# Fitting a nanobody to a PTS EIIA domain

The target is a PTS EIIA type-2 domain-containing protein from Gemella, possibly shown here as a single domain. Its site combines helices, strands and loops, with charged side chains set among hydrophobic ones.

Target sequence: MAMKFRVFNNEKKVRLEDIYIDVARYLESNSWIFSKQIFLKDLETREELGCIKVDENFYLPHLVNNNIKENIVVRVDDFEDDVLFILIKENDKEAENKARNIVRNLLIENKRNIILKSNKKKFEEISKYV

Starting nanobody: QVQLQESGGGLVQPGGSLRLSCAASGLTGKIFAMSWYRQAPGKERELVATTSDDDGNAQYADSVKGRFTISRDNAKNTVSLQMNSLKPEDTAVYYCNLVSDEDGFFRFYWGQGTQVTVSS

Computed backbone of the complex, before any changes:
Amino acid sequence: MAMKFRVFNNEKKVRLEDIYIDVARYLESNSWIFSKQIFLKDLETREELGCIKVDENFYLPHLVNNNIKENIVVRVDDFEDDVLFILIKENDKEAENKARNIVRNLLIENKRNIILKSNKKKFEEISKYV
Amino acid sequence: QVQLQESGGGLVQPGGSLRLSCAASGLTGKIFAMSWYRQAPGKERELVATTSDDDGNAQYADSVKGRFTISRDNAKNTVSLQMNSLKPEDTAVYYCNLVSDEDGFFRFYWGQGTQVTVSS
């Protein structure tokens, strides 16, 4: 199944934890994850295992597991920092390789800006540009 | 747990050379990429050079192409940046960055930085 790219507009939240809660609800309401409670626990566990902060202003929460129903990248707009979720179904090697390519592109400033700063339409068609 | 230690910065005259080194300790996953960034006073941090998988995949900022060379020693978990033909505009704090890959779980680590000053 192809990887989805979606923009989530922040609703005036100022804390990253609150962004995570809103995105979990958004994902569950679209049936892209099975459980928002499991999603939030998975993110907490992921953060305990290492750094998901890419730099001072950019967070890359990412998961590969069986709570994920759809391979999806969610970019959070209208927040002070950049936040990009990469969510991959367990045992989907093609999607895992696409995720690795996204991470490579995030290391290169002009490709990173296409991913993080493009308008919603361009982001949702991002495979044409990166 | 994972720590990056940069070294090799200093004061050098225009046209001179420096070699930066960054050693990683405490690494439990595989290295996905190692990079050098820099931040000049009053400016945003910018990518200088990056390598992933091996040295053959190096990418450089346009401003340093042909002058800087990134290299990686996977046996020592070390990345180096050879900086030749240095210019005053290369003055910045240089940061090492490491991205590890543990079966699709990426972790991002930053060093403390090393000062490079290019001045007469």

Numbering is sequential along each chain. All structures and effects are computed, not measured: each outcome comes from comparing predicted interfaces.

At the start, the binder's CDR1 residue Phe32 lies against target Arg100, Val103 and Arg104. CDR3 reaches across to target Arg46, His62 and Val54. Each step mutates the working design, meaning the best so far, and is compared with it.

## Step 1: Ser52Val/Phe105Gly

Would you expect Ser52Val/Phe105Gly to loosen the binder's modelled hold? Yes, it is predicted to loosen. In CDR2, Ser52 only grazes target Arg104, whereas valine packs against Arg104 and Leu107. In CDR3, Phe105 rests on target Arg46, while glycine merely brushes Arg46, His62 and Val64. Removing that side chain may cost more than the valine adds, though neither mutation is tested alone. Both are dropped.

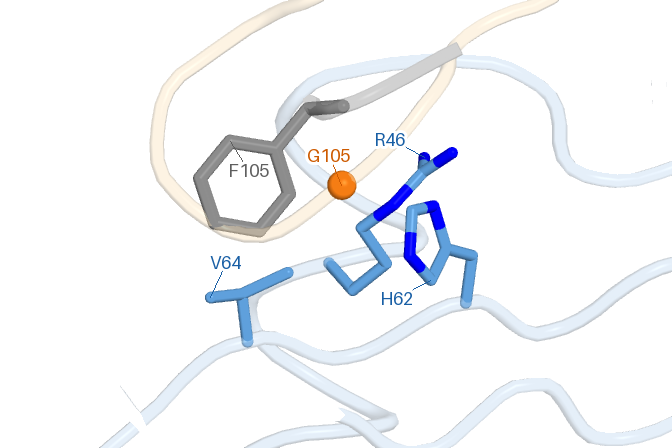
Phe105Gly beside target Arg46, His62 and Val64, with the old side chain gray, the new one orange and target residues blue. In every panel, a dashed line is a polar contact in that particular model; the text follows the consensus of the predictions, so the two can differ.

## Step 2: Gly104Leu/Phe105Val

Following Gly104Leu/Phe105Val, how does predicted binding compare? It is far better. The binder's Gly104, in CDR3, makes only glancing contacts, but leucine settles against target Val64, Glu96 and Arg100. Val105 keeps the contact with target Arg46 and adds Leu49. Both plausibly improve nonpolar packing, since even charged residues offer carbon stems to lean on. The credit belongs to the pair, which enters the working design.

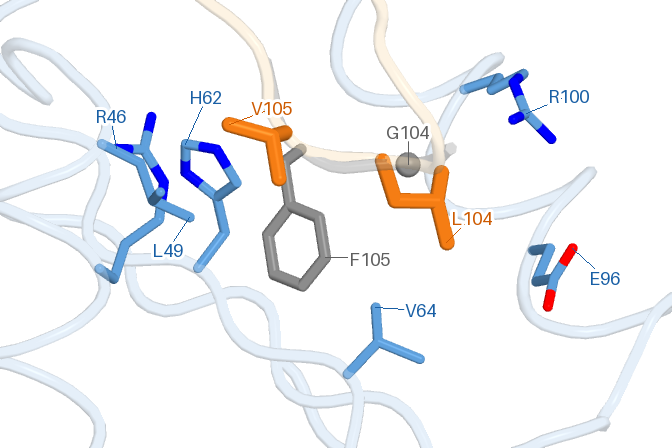
Gly104Leu/Phe105Val with target Arg46, Leu49, His62, Val64, Glu96 and Arg100.

## Step 3: Val99Leu/Phe106Tyr

If Val99Leu/Phe106Tyr were made, would modelled binding suffer? Yes, it is predicted to fall sharply. In CDR3, Val99 packs on target Leu107, which the longer leucine only skims. Tyr106 keeps phenylalanine's backbone hydrogen bonds to target Arg46 and His62 but loses its packing on Arg100. Binder Phe32 gains target Leu107, but Phe108 leaves target Leu60 and Trp110 loses its hydrogen bond to target Val54. The added bulk may unseat the loop, and the pair is discarded.

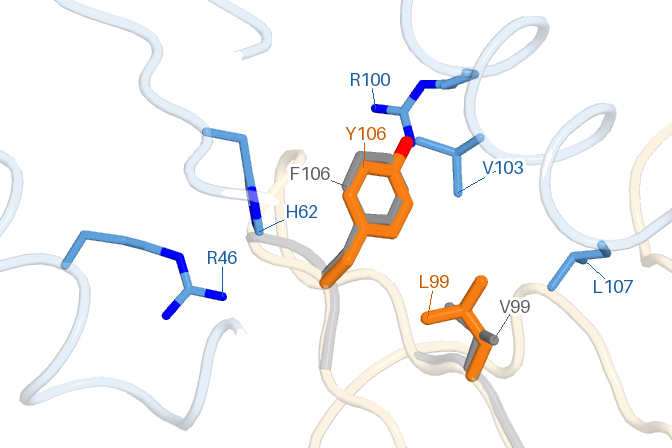
Val99Leu/Phe106Tyr with target Arg46, His62, Arg100, Val103 and Leu107.

## Step 4: Phe32Ala/Asp101Ala

Is Phe32Ala/Asp101Ala worth making? Probably not, as a large drop in binding is predicted. The binder's Phe32 covers target Arg100, Val103 and Arg104, and Asp101 in CDR3 forms a salt bridge with Arg100. Neither alanine keeps a steady contact. Losing both a ring and a complementary charge on one helix likely explains the drop, without showing which matters more. Neither mutation is kept.

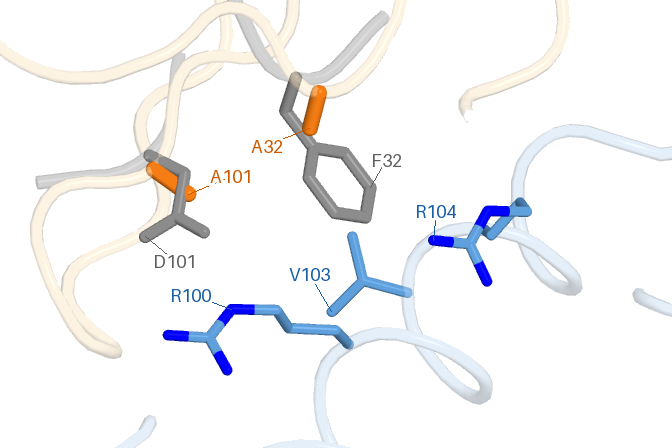
Phe32Ala/Asp101Ala with target Arg100, Val103 and Arg104.

## Step 5: Asp103Ala/Leu104Arg

Is Asp103Ala/Leu104Arg positive, negative or neutral for predicted affinity? Negative, most likely. The binder's Asp103, in CDR3, gives up a faint contact with target Arg100. Arginine at 104 still packs on target Val64 and Glu96 and forms salt bridges with Glu90 and Glu96, but no longer leans on Arg100. Those bridges may not repay the cost of taking a charge out of water, although the alanine could also contribute. The pair is set aside.

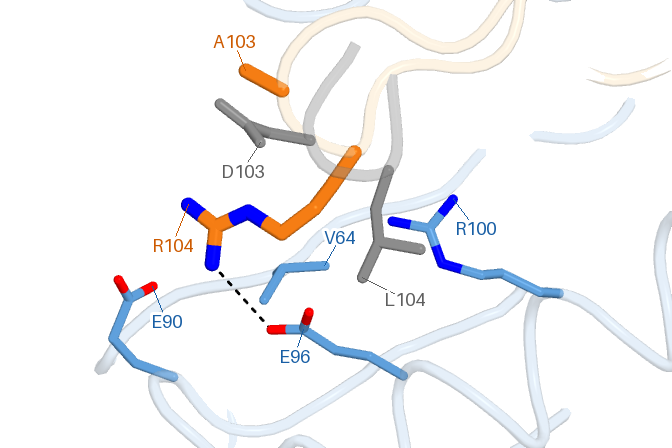
Asp103Ala/Leu104Arg with target Val64, Glu90, Glu96 and Arg100.

## Step 6: Leu104Glu

Should Leu104Glu loosen the modelled grip? Yes, the prediction is a looser hold. Glutamate trades leucine's packing on target Arg100 for a salt bridge, but puts a negative charge close to target Glu96. Binder Arg45 also gains a bridge to target Asp55. With opposite charges flanking position 104, a charged side chain that suits one probably offends the other. Leucine stays.

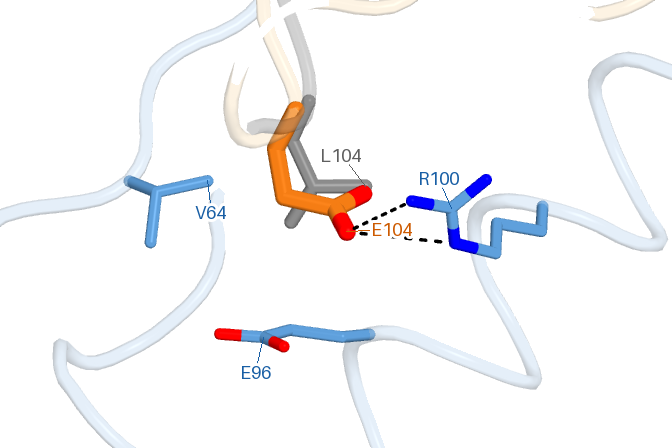
Leu104Glu with target Val64, Glu96 and Arg100.

## Step 7: Asn57Ser

After Asn57Ser, how does computed binding compare with the working design? It is comparable. Neither asparagine nor serine at this CDR2 position touches the target steadily, so exchanging small polar residues has little to act on. The mutation is not carried forward.

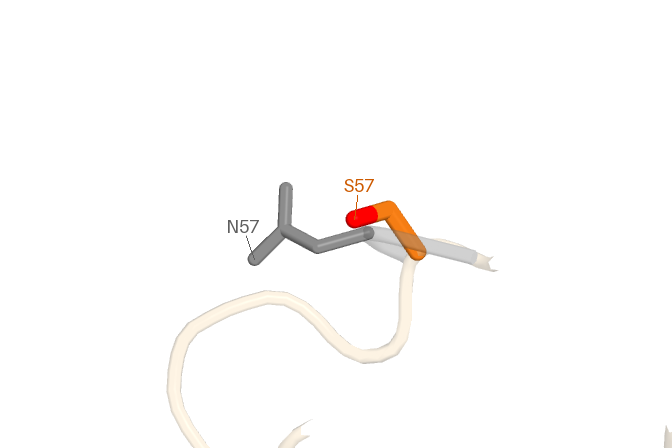
Asn57Ser, with no target residue close enough to be drawn.

## Step 8: Phe32Trp/Phe108Ile

Would predicted binding suffer under Phe32Trp/Phe108Ile? Yes, and by a wide margin. Tryptophan in CDR1 meets the same target residues as phenylalanine: Arg100, Val103 and Arg104. In CDR3, Phe108 spans target Val54 and Leu60, while isoleucine reaches only Val54. Either a crowded tryptophan or the missing ring could be responsible, and the contacts alone do not explain so large a loss. Both phenylalanines remain.

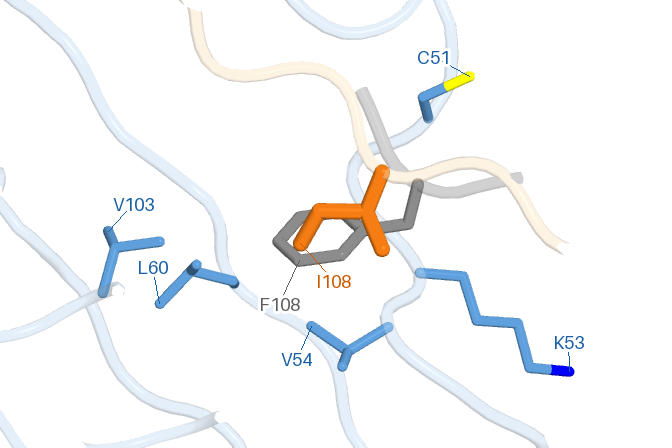
Phe108Ile with target Cys51, Lys53, Val54, Leu60 and Val103.

## Step 9: Leu104Pro

Is Leu104Pro worth a try? Probably not, since binding is predicted to fall steeply. Of leucine's target partners, proline keeps Val64 and loses Glu96 and Arg100. Binder Val99 and Val105 also lose target Leu107 and Leu49, respectively, while binder Asp103 bridges to Arg100 but comes near the like-charged Glu96. These spreading changes suggest that proline's rigid backbone reshapes CDR3. It is not adopted.

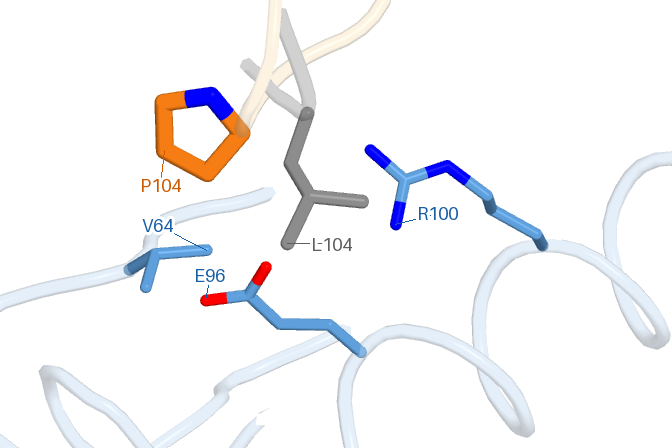
Leu104Pro with target Val64, Glu96 and Arg100.

## Step 10: Leu104Val

Does Leu104Val rate as positive, negative or neutral for modelled affinity? Neutral, most likely. The shorter valine still packs on target Val64 and Glu96 but lets go of Arg100. That contact therefore seems dispensable when the replacement is uncharged and the rest of the loop holds its place. The working design keeps leucine.

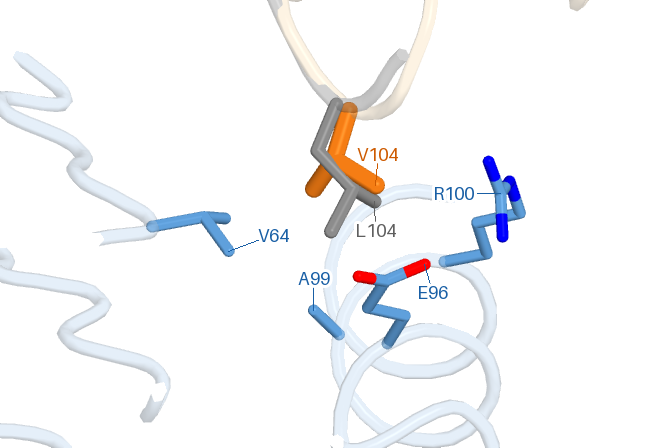
Leu104Val with target Val64, Glu96, Ala99 and Arg100.

## Step 11: Ser52Phe

Would you expect Ser52Phe to loosen the modelled hold? No, it is predicted to tighten greatly. Where the CDR2 serine just brushes target Arg104, phenylalanine lies across Arg104, Leu107 and Ile108. Binder Phe32 and framework Leu47 now also pack on target Leu107, and Leu47 reaches Glu109. The ring appears to complete a hydrophobic cluster, reaching farther than valine does in step 1. This mutation, tested alone, joins the working design.

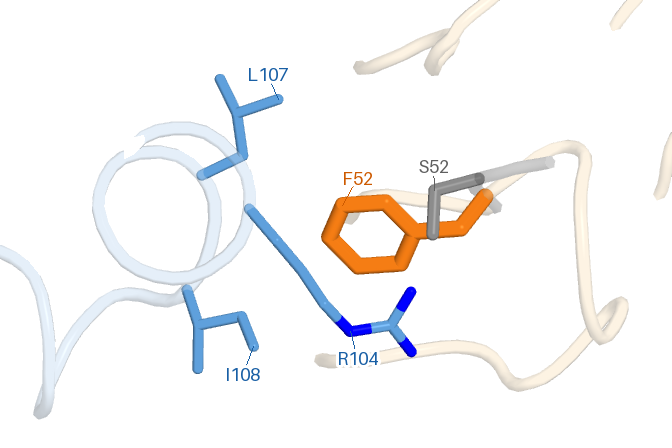
Ser52Phe with target Arg104, Leu107 and Ile108.

## Step 12: Asp101Ala/Leu104Val

With Asp101Ala/Leu104Val, how does predicted binding compare? It is worse. Alanine removes the salt bridge to target Arg100, valine gives up packing on that same arginine, and binder Val105 slips off target Leu49. Because Leu104Val alone is neutral in step 10, the lost bridge is the likelier cause, though that comparison predates Phe52. Neither mutation is retained.

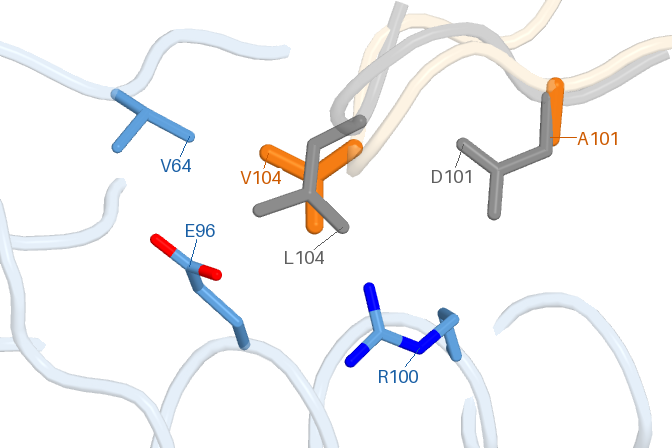
Asp101Ala/Leu104Val with target Val64, Glu96 and Arg100.

## Step 13: Leu104Phe

If Leu104Phe were made, would computed binding suffer? No, it is expected to hold steady. The ring keeps target Val64 but exchanges Glu96 and Arg100 for His62, Leu63, Ile86, Ile88 and Ala99. There seems to be room for a large hydrophobic side chain, yet the wider contact brings no clear reward. Leucine remains.

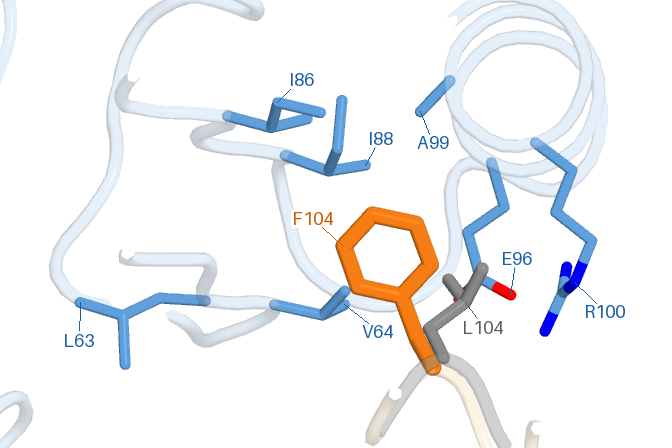
Leu104Phe with target Leu63, Val64, Ile86, Ile88, Glu96, Ala99 and Arg100.

## Step 14: Leu104Ala/Val105Ile

Is Leu104Ala/Val105Ile worthwhile? Not for binding, as little change is expected. Alanine keeps only target Glu96, and isoleucine keeps Arg46 but not Leu49. Binder Phe106 and Arg107 lose hydrogen bonds to target Arg46 and Leu49, respectively. New contacts may compensate, including a bridge from binder Arg45 to target Asp55 and packing of binder Arg107 on target Cys51. Bulk at 104 looks optional, but the pair is not carried forward.

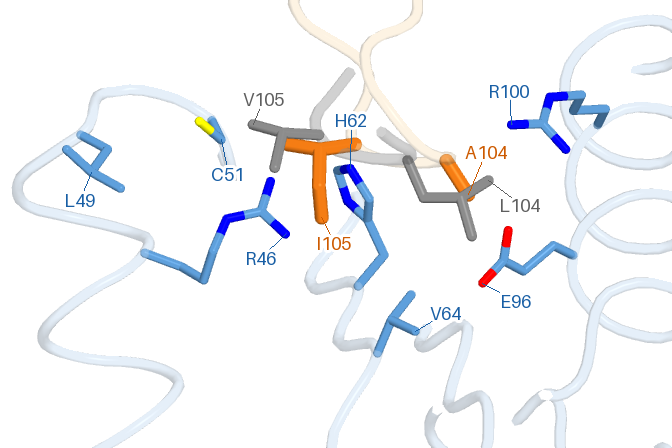
Leu104Ala/Val105Ile with target Arg46, Leu49, Cys51, His62, Val64, Glu96 and Arg100.

## Step 15: Phe52Tyr/Leu104Arg

How does Phe52Tyr/Leu104Arg rate for predicted affinity? Strongly negative, most likely. Tyrosine keeps phenylalanine's packing and adds a hydrogen bond to the backbone of target Arg104. The binder's new arginine again leaves target Arg100 and bridges to Glu90 and Glu96. CDR3 gains contacts with target Cys51, but binder Leu47 loses target Leu107 and binder Asp62 loses its hydrogen bond to target Glu109. Charge at 104 is again suspect, though the hydroxyl may also disturb the hydrophobic cluster. Both are dropped.

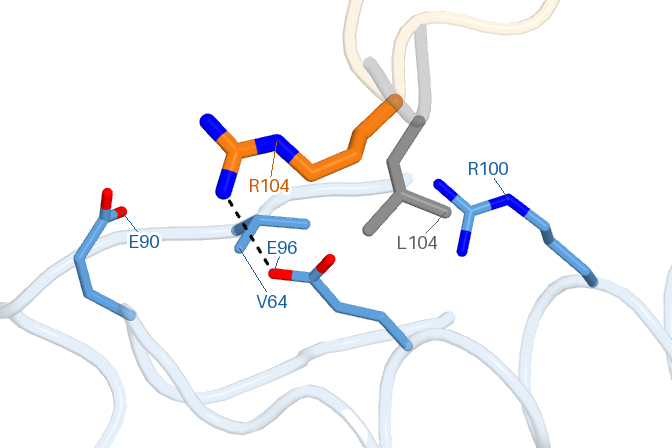
Leu104Arg with target Val64, Glu90, Glu96 and Arg100.

## Step 16: Asp54Ala/Arg107Val

Should Asp54Ala/Arg107Val loosen the modelled grip? No, the prediction is a tighter hold. In CDR2, Asp54 gives up a salt bridge to target Arg104, and alanine makes no steady contact. In CDR3, Arg107's hydrogen bond to the backbone of target Leu49 gives way to valine packing on Gly50. Binder Phe108 leaves target Leu60, while framework Arg45 gains salt bridges to target Asp55 and Glu56. A small shift toward that acidic loop may outweigh the losses. The pair is kept, with neither mutation isolated.

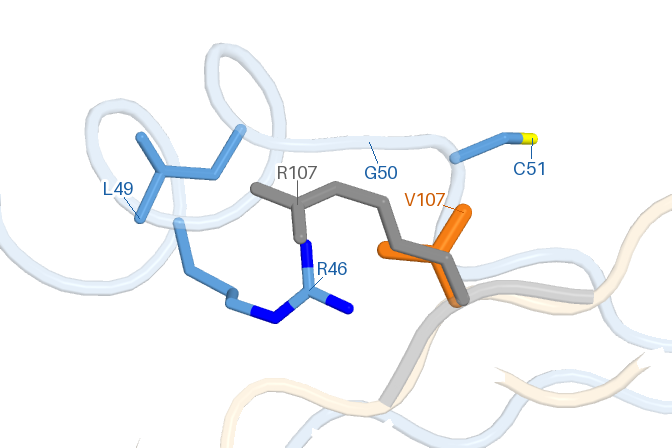
Arg107Val with target Arg46, Leu49, Gly50 and Cys51.

## What this target wants

The best design carries Ser52Phe/Asp54Ala/Gly104Leu/Phe105Val/Arg107Val. Its interface is modelled with confidence, and its predicted binding is far better than at the start.

Final nanobody: QVQLQESGGGLVQPGGSLRLSCAASGLTGKIFAMSWYRQAPGKERELVATTFDADGNAQYADSVKGRFTISRDNAKNTVSLQMNSLKPEDTAVYYCNLVSDEDLVFVFYWGQGTQVTVSS

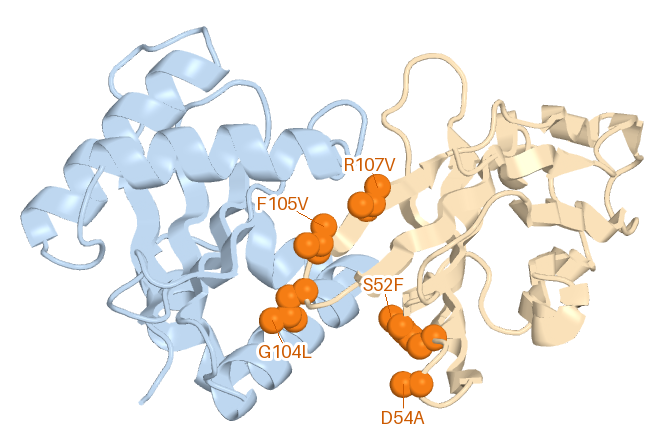
The final complex, with the target pale blue, the binder pale orange and side chains that differ from the start as orange spheres.

The predictions favor hydrophobic cover for target Val103, Arg104, Leu107 and Ile108. Phenylalanine at binder position 52 is the clearest single gain, supported by Phe32, Leu47 and Val99. They also favor keeping binder Asp101 opposite target Arg100.

Along CDR3, position 104 suits an uncharged side chain, with leucine, valine and phenylalanine faring alike. A branched hydrophobic residue at 105 sits well against target Arg46. Binder Phe106 and Phe108 are best left in place, as is Phe32, although their replacements come only in pairs. At the edge, binder Val107 meets target Gly50, and binder Arg45 complements target Asp55 and Glu56.

The predictions argue against proline or glutamate at binder position 104 and, less directly, against arginine there or glycine at 105. They also warn against judging a mutation by its salt bridges, since designs here gain them and fare worse.